Scientist: What is the target?

Colleague: It is a DUF1579 domain-containing protein from Planctomycetota, possibly just one domain of it. The site consists of strands rich in aromatic residues, together with nearby loops.

Scientist: The target sequence is MDPDKPDRSEGAITASGNAVLYRWSHGGKEHNGKMEFAGQPAALRASWVDTFHAAEGLTLHGFLQHGVMHLFGTYPAGNGVEWGWQIEVDTRDRESFGLRMFNVVPAEGPVPAVALLATR

The binder, a nanobody, starts as EVQLVESGGGLVQTGDSLRLSCAASGSISGVAFVAWFRQAPGKQRELVARVIGDDETSYADFAKVRFTISRDTAKQTVYLQMSSLRPEDTAVYYCAVAGPVRVYWGQGTQVTVSS

Predicted complex (target, then binder):
């Protein structure tokens, strides 16, 4: 995926705003993801499952600022080293939401990994 | 599960070119982060180049002019073309496929550049 050229997707945010669900396709295969949120805008927790990226799930922490959720977690990258995983959920547009995801690589910082624009 | 096998390393002279290959077993279709890293003795593993999707590439500063990453999705293979090699390029080169759950690494291929 090209972070500057978001892929098309279909998505929904629940009436209470406690979950983001989306579907996407790549290479002729369909995938889906779900992020469930808890906590407060200043201290969010998120449970993320994506059938391709995070089938076993990942727990992230973050906050909501100006209509954008900023989430961060870590995962093992081998040899006792952890990498970061950063997700931005942009909910400012009523007709769509944006997902941007980054691997946070030691010494390099955030490296773009996923960009989706999902219609609501 | 994905297994990665690098090949194409060896001993070369300063100024030579070398092409590394990384063959994937298992599906890497839809993988967002495919990359080459390198690790010189006594140093941390460092990013050389990465590709997002099929065609968006990015390089470390030392690699921008001399190295080219590419992938052949039909063969599930990732390449690193290295030119104008220098002794400081001596390292074990690793292919990586990364996601939020874990990183899949190859075993590495040694590149040694003599002066």
């Amino acid at each position: 995926m090209d972070p500057d050229k978001p892929d098309r997707s279909e998505g929904a945010i629940t009436a209470s705003g406690n979950a983001v669900l989306y579907r996407w396709s790549h290479g002729g295969k369909e995938h889906n993801g779900k992020m469930e949120f808890a906590g407060q805008p200043a201290a969010l927790r998120a449970s993320w499952v994506d059938t391709f990226h995070a089938a076993e799930g990942l727990t992230l922490h973050g906050f909501l600022q100006h209509g954008v959720m900023h989430l961060f977690g870590t995962y093992p990258a081998g040899n006792g080293v952890e990498w970061g995983w950063q997700i931005e959920v942009d909910t400012r547009d009523r007709e769509s939401f944006g997902l941007r995801m980054f691997n946070v690589v030691p010494a390099e910082g955030p490296v773009p990994a996923v960009a989706l624009l999902a219609t609501r | 599960e994905v297994q990665l096998v690098e090949s194409g390393g060896g001993l070369v002279q300063t100024g030579d070119s070398l092409r590394l290959s990384c063959a994937a077993s298992g599906s890497i279709s839809g993988v967002a982060f495919v990359a080459w890293f390198r690790q010189a003795p006594g140093k941390q593993r460092e990013l050389v180049a990465r590709v997002i999707g099929d065609d968006e590439t990015s390089y470390a500063d030392f690699a921008k002019v001399r190295f080219t990453i590419s992938r052949d999705t039909a063969k599930q293979t990732v390449y690193l073309q290295m030119s104008s090699l220098r002794p400081e390029d001596t390292a074990v080169y690793y292919c990586a496929v990364a996601g939020p759950v874990r990183v899949y690494w190859g075993q590495g291929t040694q590149v040694t550049v003599s002066s």

How should I read the results?

Colleague: All structures, and all verdicts on whether binding improves, declines or holds, are computed rather than measured. Numbering is sequential along each chain, with no antibody scheme. Each round is compared with the running best.

Scientist: What does I52L, in the binder's CDR2, do?

Colleague: It is predicted to be advantageous and becomes the running best. Isoleucine only grazes the target's M1 and P112, whereas leucine rests against P112, perhaps because it branches farther from the backbone. The pose also shifts, bringing binder A24 and V31 against the target's N-terminus, so the gain may not be purely local.

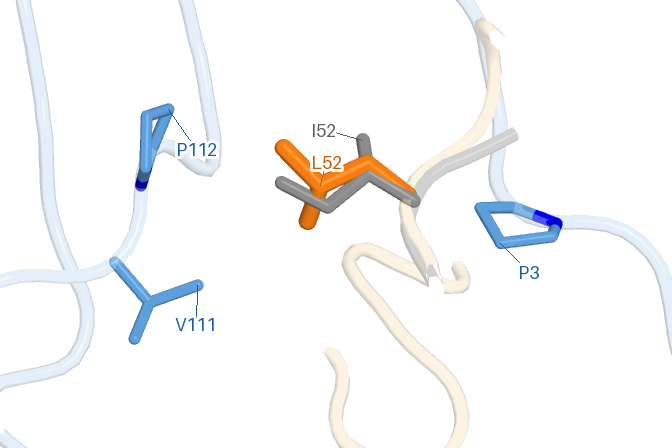
I52L near target P3, V111 and P112, with the old binder laid onto the new pose; close-ups show old side chains gray, new ones orange and target residues blue. Here and below, any dashes link polar atoms that lie close in one sampled model; the discussion ignores those that don't recur across predictions.

Scientist: And V101A, in CDR3?

Colleague: That is expected to help, and it is carried forward. Alanine keeps valine's contacts with target W48, Y75 and W85, adds H53, and hydrogen-bonds through its backbone to H53 and N103. The smaller side chain probably lets the loop settle closer among these rings.

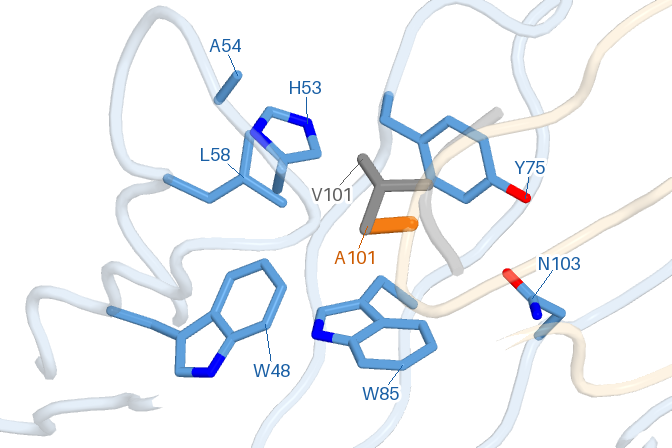
V101A with target W48, H53, Y75, W85 and N103.

Scientist: What about A32R, in CDR1?

Colleague: It is predicted to be tolerated, with no clear gain, so the running best stands. Alanine lies against target A113, while arginine finds no lasting partner. The pose shifts, and binder S29 and V31 lose contacts.

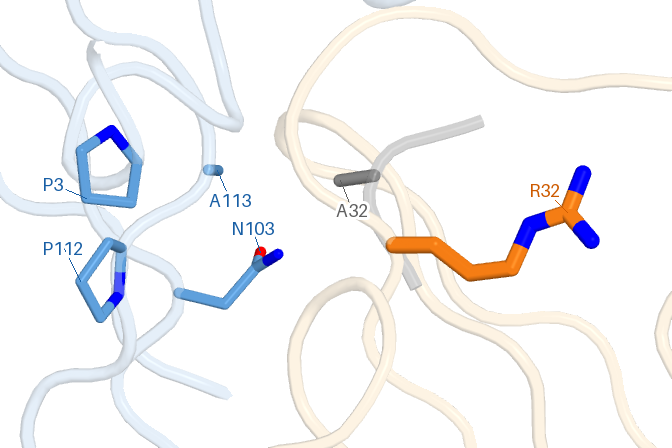
A32R with target P3, N103, P112 and A113.

Scientist: How does G30N, in the same loop, fare?

Colleague: It is predicted to be very damaging and is dropped. Glycine skims target W24, H31 and F52, but with asparagine the nanobody cannot be placed reliably. In this version of CDR1, a side chain may be hard to accommodate there.

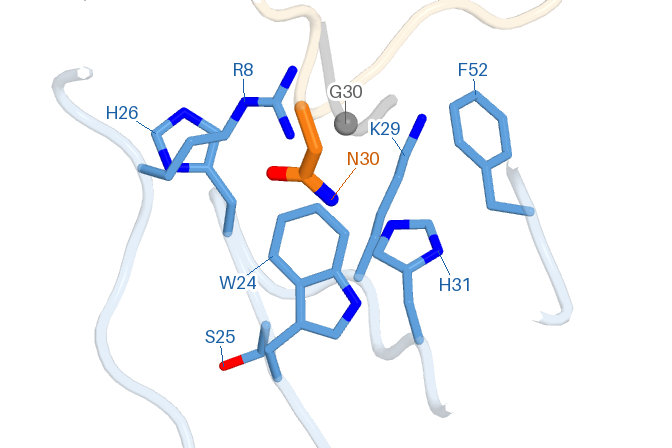
G30N with target W24, H26, H31 and F52.

Scientist: What happens with S58D, in CDR2?

Colleague: The variant is predicted to bind much more weakly. Serine hydrogen-bonds to target E108, whereas aspartate holds no contact. It probably repels the glutamate, since both are negative. Serine stays.

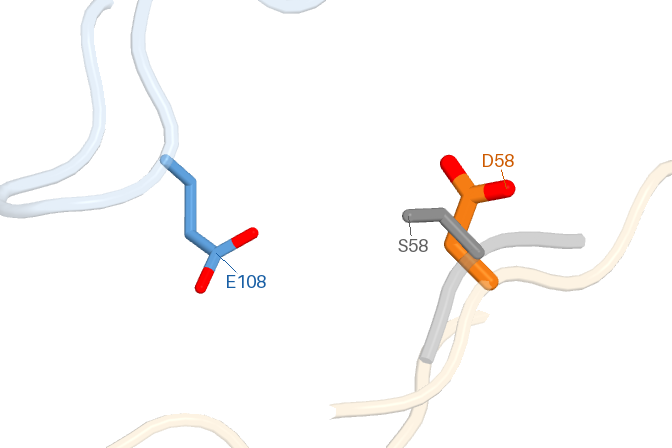
S58D with target E108.

Scientist: And Y104N, in CDR3?

Colleague: It is expected to hurt badly, so tyrosine remains. Neither residue touches the target consistently, so direct contacts don't explain this. Binder S29 and V31 lose their contacts, which hints that the ring supports the loops' arrangement.

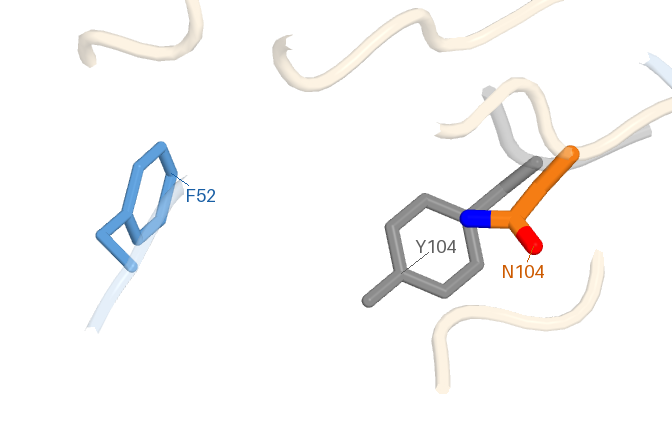
Y104N with target F52.

Scientist: What does R50D do in CDR2?

Colleague: It is predicted to destabilize the complex severely and is discarded. Arginine forms a salt bridge with target E108, and with aspartate no dependable binding arrangement emerges. The charge reversal likely turns attraction into repulsion.

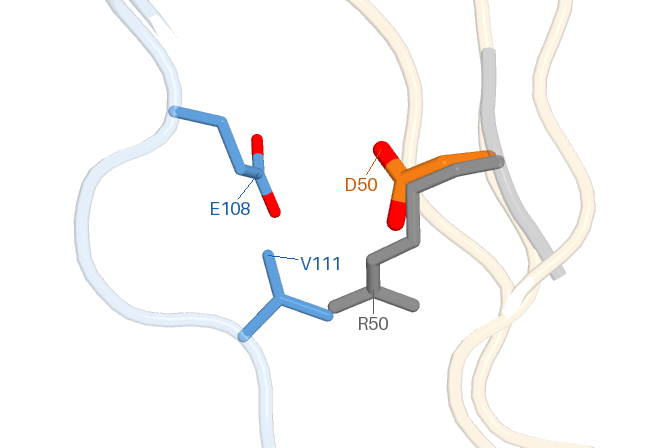
R50D with target E108 and V111, the variant laid onto the earlier design's pose.

Scientist: What about G30K, in CDR1?

Colleague: That is computed to be strongly unfavorable, so glycine stays. Its light contacts with target W24, H31 and F52 give way to an uncertain placement of the whole binder. As with asparagine, the loop in its present form may lack room.

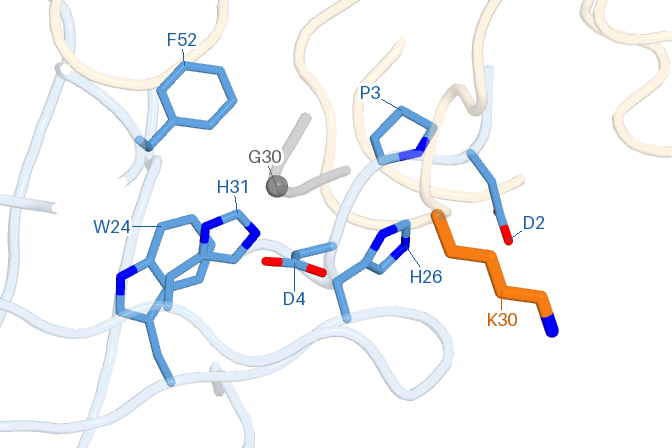
G30K with target W24, H26, H31 and F52, the variant laid onto the earlier design's pose.

Scientist: Suppose G30N, V31I and A32R in CDR1 come together with E56D in CDR2?

Colleague: The combination is predicted to bind more tightly, and all four substitutions enter the running best. The pose shifts. N30 lies against target H26 and hydrogen-bonds to it through its own backbone. I31 trades the target's P3 and D4 for F52, which binder Y104 now meets too. R32 only brushes D7, R8 and A113, and position 56 has no stable contact before or after. No single substitution can take the credit, but G30N, so damaging alone, evidently depends on its context.

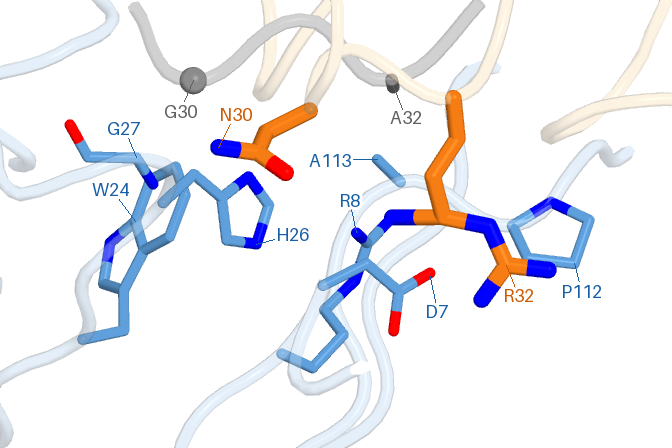
A32R and G30N with target D7, R8, W24, H26 and A113.

Scientist: And V34L, in CDR1?

Colleague: It is predicted to stabilize the complex and is kept. Neither side chain engages the target, yet binder N30 gains contact with target W24 and hydrogen bonds to the backbone of H26 and G28. Leucine may position the loop from within the nanobody.

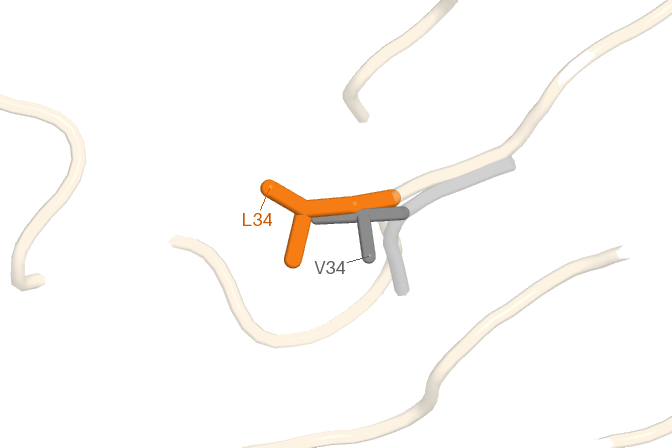
V34L, with no target residue close enough to be drawn.

Scientist: What if R32A restores the original alanine?

Colleague: That is expected to hurt greatly, so arginine is retained. By now R32 hydrogen-bonds to the backbone of target D7 and leans on H26, while alanine merely grazes P112. Binder N30 also loses its newly gained contacts. Arginine made little difference earlier but appears to brace the remodelled loop.

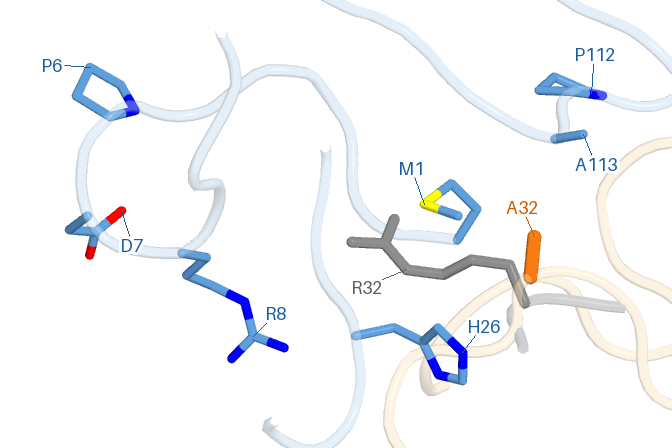
R32A with target D7, R8, H26 and P112.

Scientist: How does G99H, in CDR3, turn out?

Colleague: It is predicted to be highly damaging and is set aside. Glycine's backbone hydrogen-bonds to target N103, whereas the histidine variant has no convincing docked position. A ring may crowd this close approach, or the loop may need glycine's flexibility.

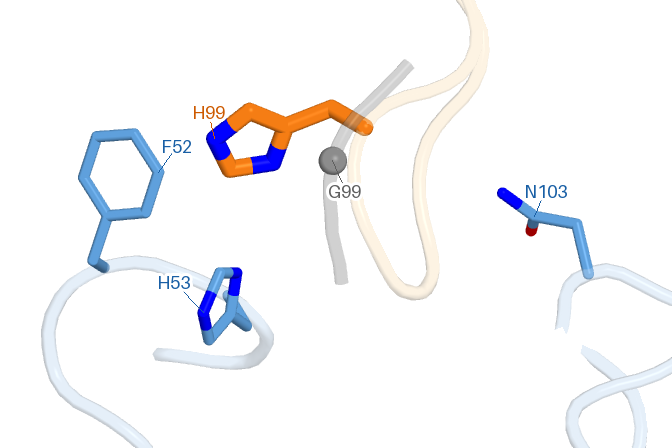
G99H with target F52, H53 and N103.

Scientist: And S29I, in CDR1?

Colleague: Far weaker binding is predicted, so serine remains. It lightly touches the target's H26, G27 and G28, while isoleucine keeps no regular contact. Next door, binder N30 loses W24 and hydrogen bonds to H26 and G28, though it now rests against H26. The branched, nonpolar side chain may distort the loop.

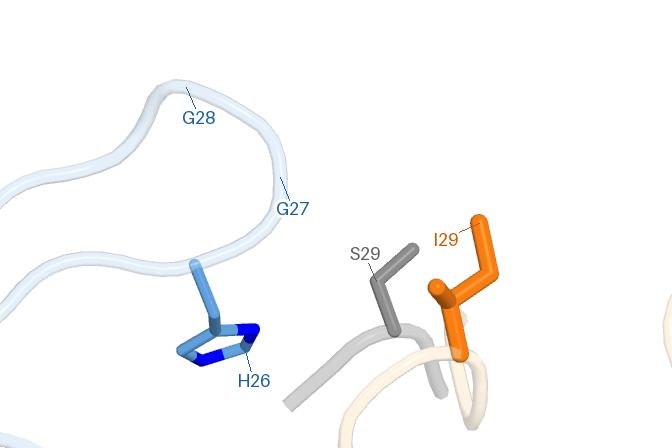
S29I with target H26, G27 and G28.

Scientist: What does S58H do in CDR2?

Colleague: It is predicted to be tolerated, leaving the running best unchanged. Serine now only skims target E108, while histidine lies against it and hydrogen-bonds to it, without a clear benefit. Unlike aspartate, both can donate a hydrogen bond and carry no negative charge.

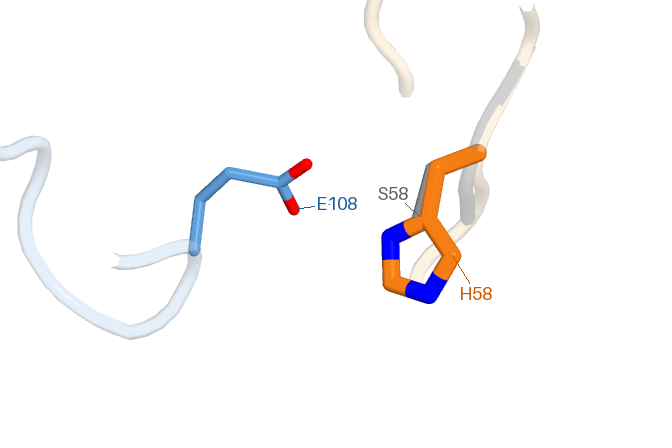
S58H with target E108.

Scientist: What about F33I in CDR1, L52Y and S58P in CDR2, and V103Y in CDR3, all at once?

Colleague: The set is computed to be very unfavorable, and none of it is kept. Beforehand, binder F33 meets target W83, V105 and V111, L52 meets V111 and P112, and V103 meets Y75, A77 and W83. Afterward, the complex cannot be modelled with confidence. Reshaping so much nonpolar surface may spoil the fit, but this round cannot single out a culprit.

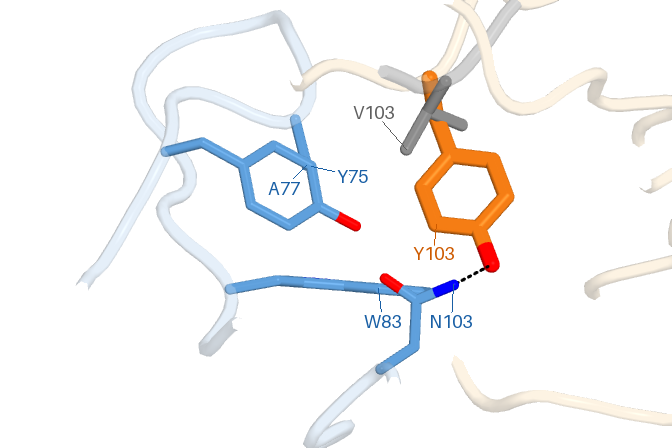
V103Y with target Y75, A77, W83 and N103.

Scientist: And P100A, in CDR3?

Colleague: It is predicted to destabilize the complex substantially, so proline stays. Its ring nestles among target W24, W48, F52, W85 and V114, whereas alanine reaches only H53 and W85. Binder N30 loses W24 and its hydrogen bonds with H26, and a new salt bridge from R32 to target D4 doesn't compensate. Proline probably supplies both shape and rigidity.

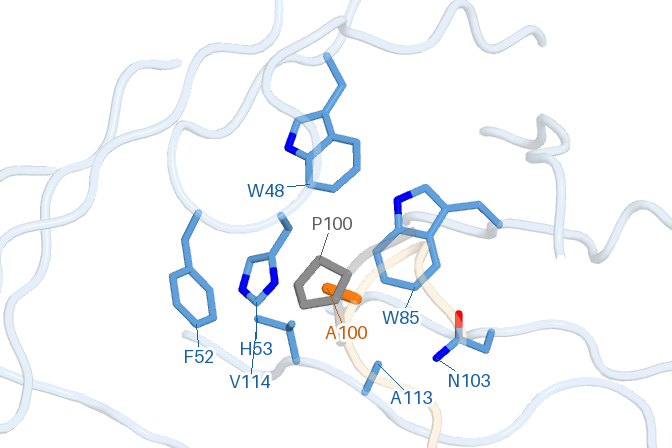
P100A with target W48, F52, H53, W85 and V114.

Scientist: How does L52Y fare on its own?

Colleague: It is expected to hurt considerably, and leucine is retained. Tyrosine keeps the contacts with target V111 and P112 and adds a hydrogen bond to the P112 backbone. However, binder N30 loses W24 and its hydrogen bonds with H26, lying against that histidine instead. The larger ring may nudge CDR1 out of place.

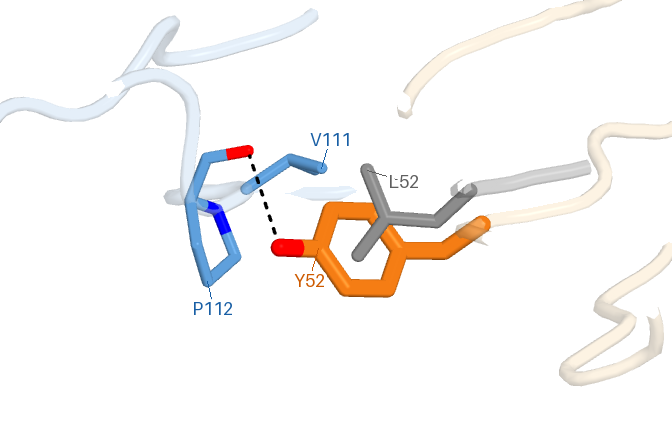
L52Y with target V111 and P112.

Scientist: And F33M, in CDR1?

Colleague: That is predicted to be very damaging, so phenylalanine stays. Methionine touches the same target residues, W83, V105 and V111, so those contacts alone don't explain it. Binder N30 loses its hold on G28 and a hydrogen bond to H26, despite gaining one to H31. A flat, rigid ring may seat the loop better than a flexible chain.

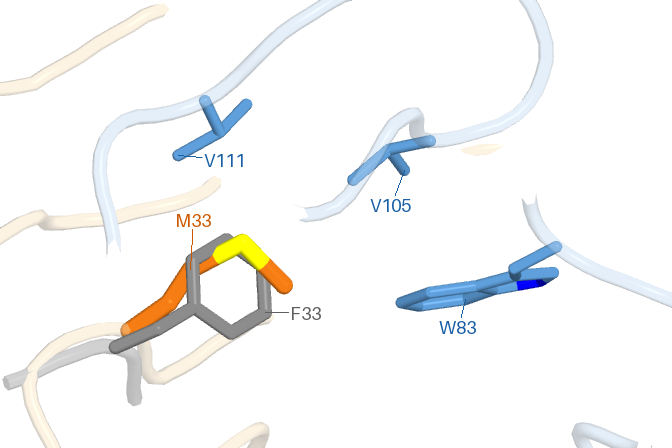
F33M with target W83, V105 and V111.

Scientist: Which design is best overall?

Colleague: The one carrying G30N, V31I, A32R, V34L, I52L, E56D and V101A. It is predicted to bind far more tightly than the start, with a confidently modelled interface. Its sequence is EVQLVESGGGLVQTGDSLRLSCAASGSISNIRFLAWFRQAPGKQRELVARVLGDDDTSYADFAKVRFTISRDTAKQTVYLQMSSLRPEDTAVYYCAVAGPARVYWGQGTQVTVSS

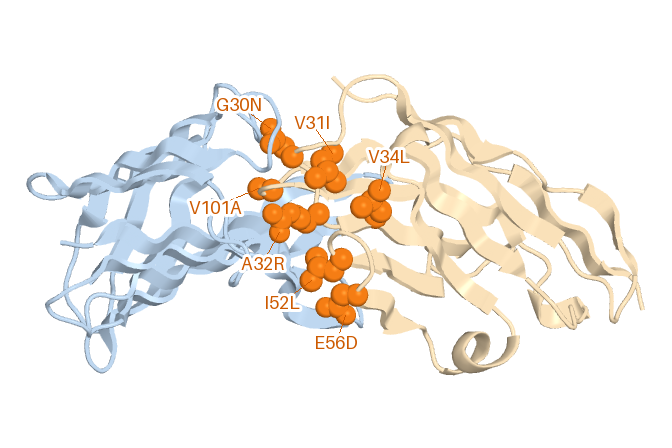
The final complex, with the target pale blue, the binder pale orange and side chains that differ from the start as orange spheres.

Scientist: So what does this target want from a binder?

Colleague: The predictions favor a compact CDR3 tip, with G99, P100 and A101 fitting the target's aromatic cluster around W48, F52, Y75 and W85 and offering backbone hydrogen bonds to H53 and N103. They favor a phenylalanine at binder position 33 against target W83, V105 and V111, and a leucine at 52 against P112. Binder F37, V103 and W105 also cover W83, though none is tested alone. Target E108 is best met by a positive R50, with serine or histidine at 58.

In CDR1, the predictions favor N30 and R32 together, hydrogen-bonding to the target's H26 loop and D7, with L34 apparently supporting them. They disfavor negative charge near E108, bulky replacements at binder positions 29, 52 and 99, a side chain at 30 with no accompanying changes, and replacing the rings of F33, P100 or Y104. An added contact is no bargain if it unsettles CDR1.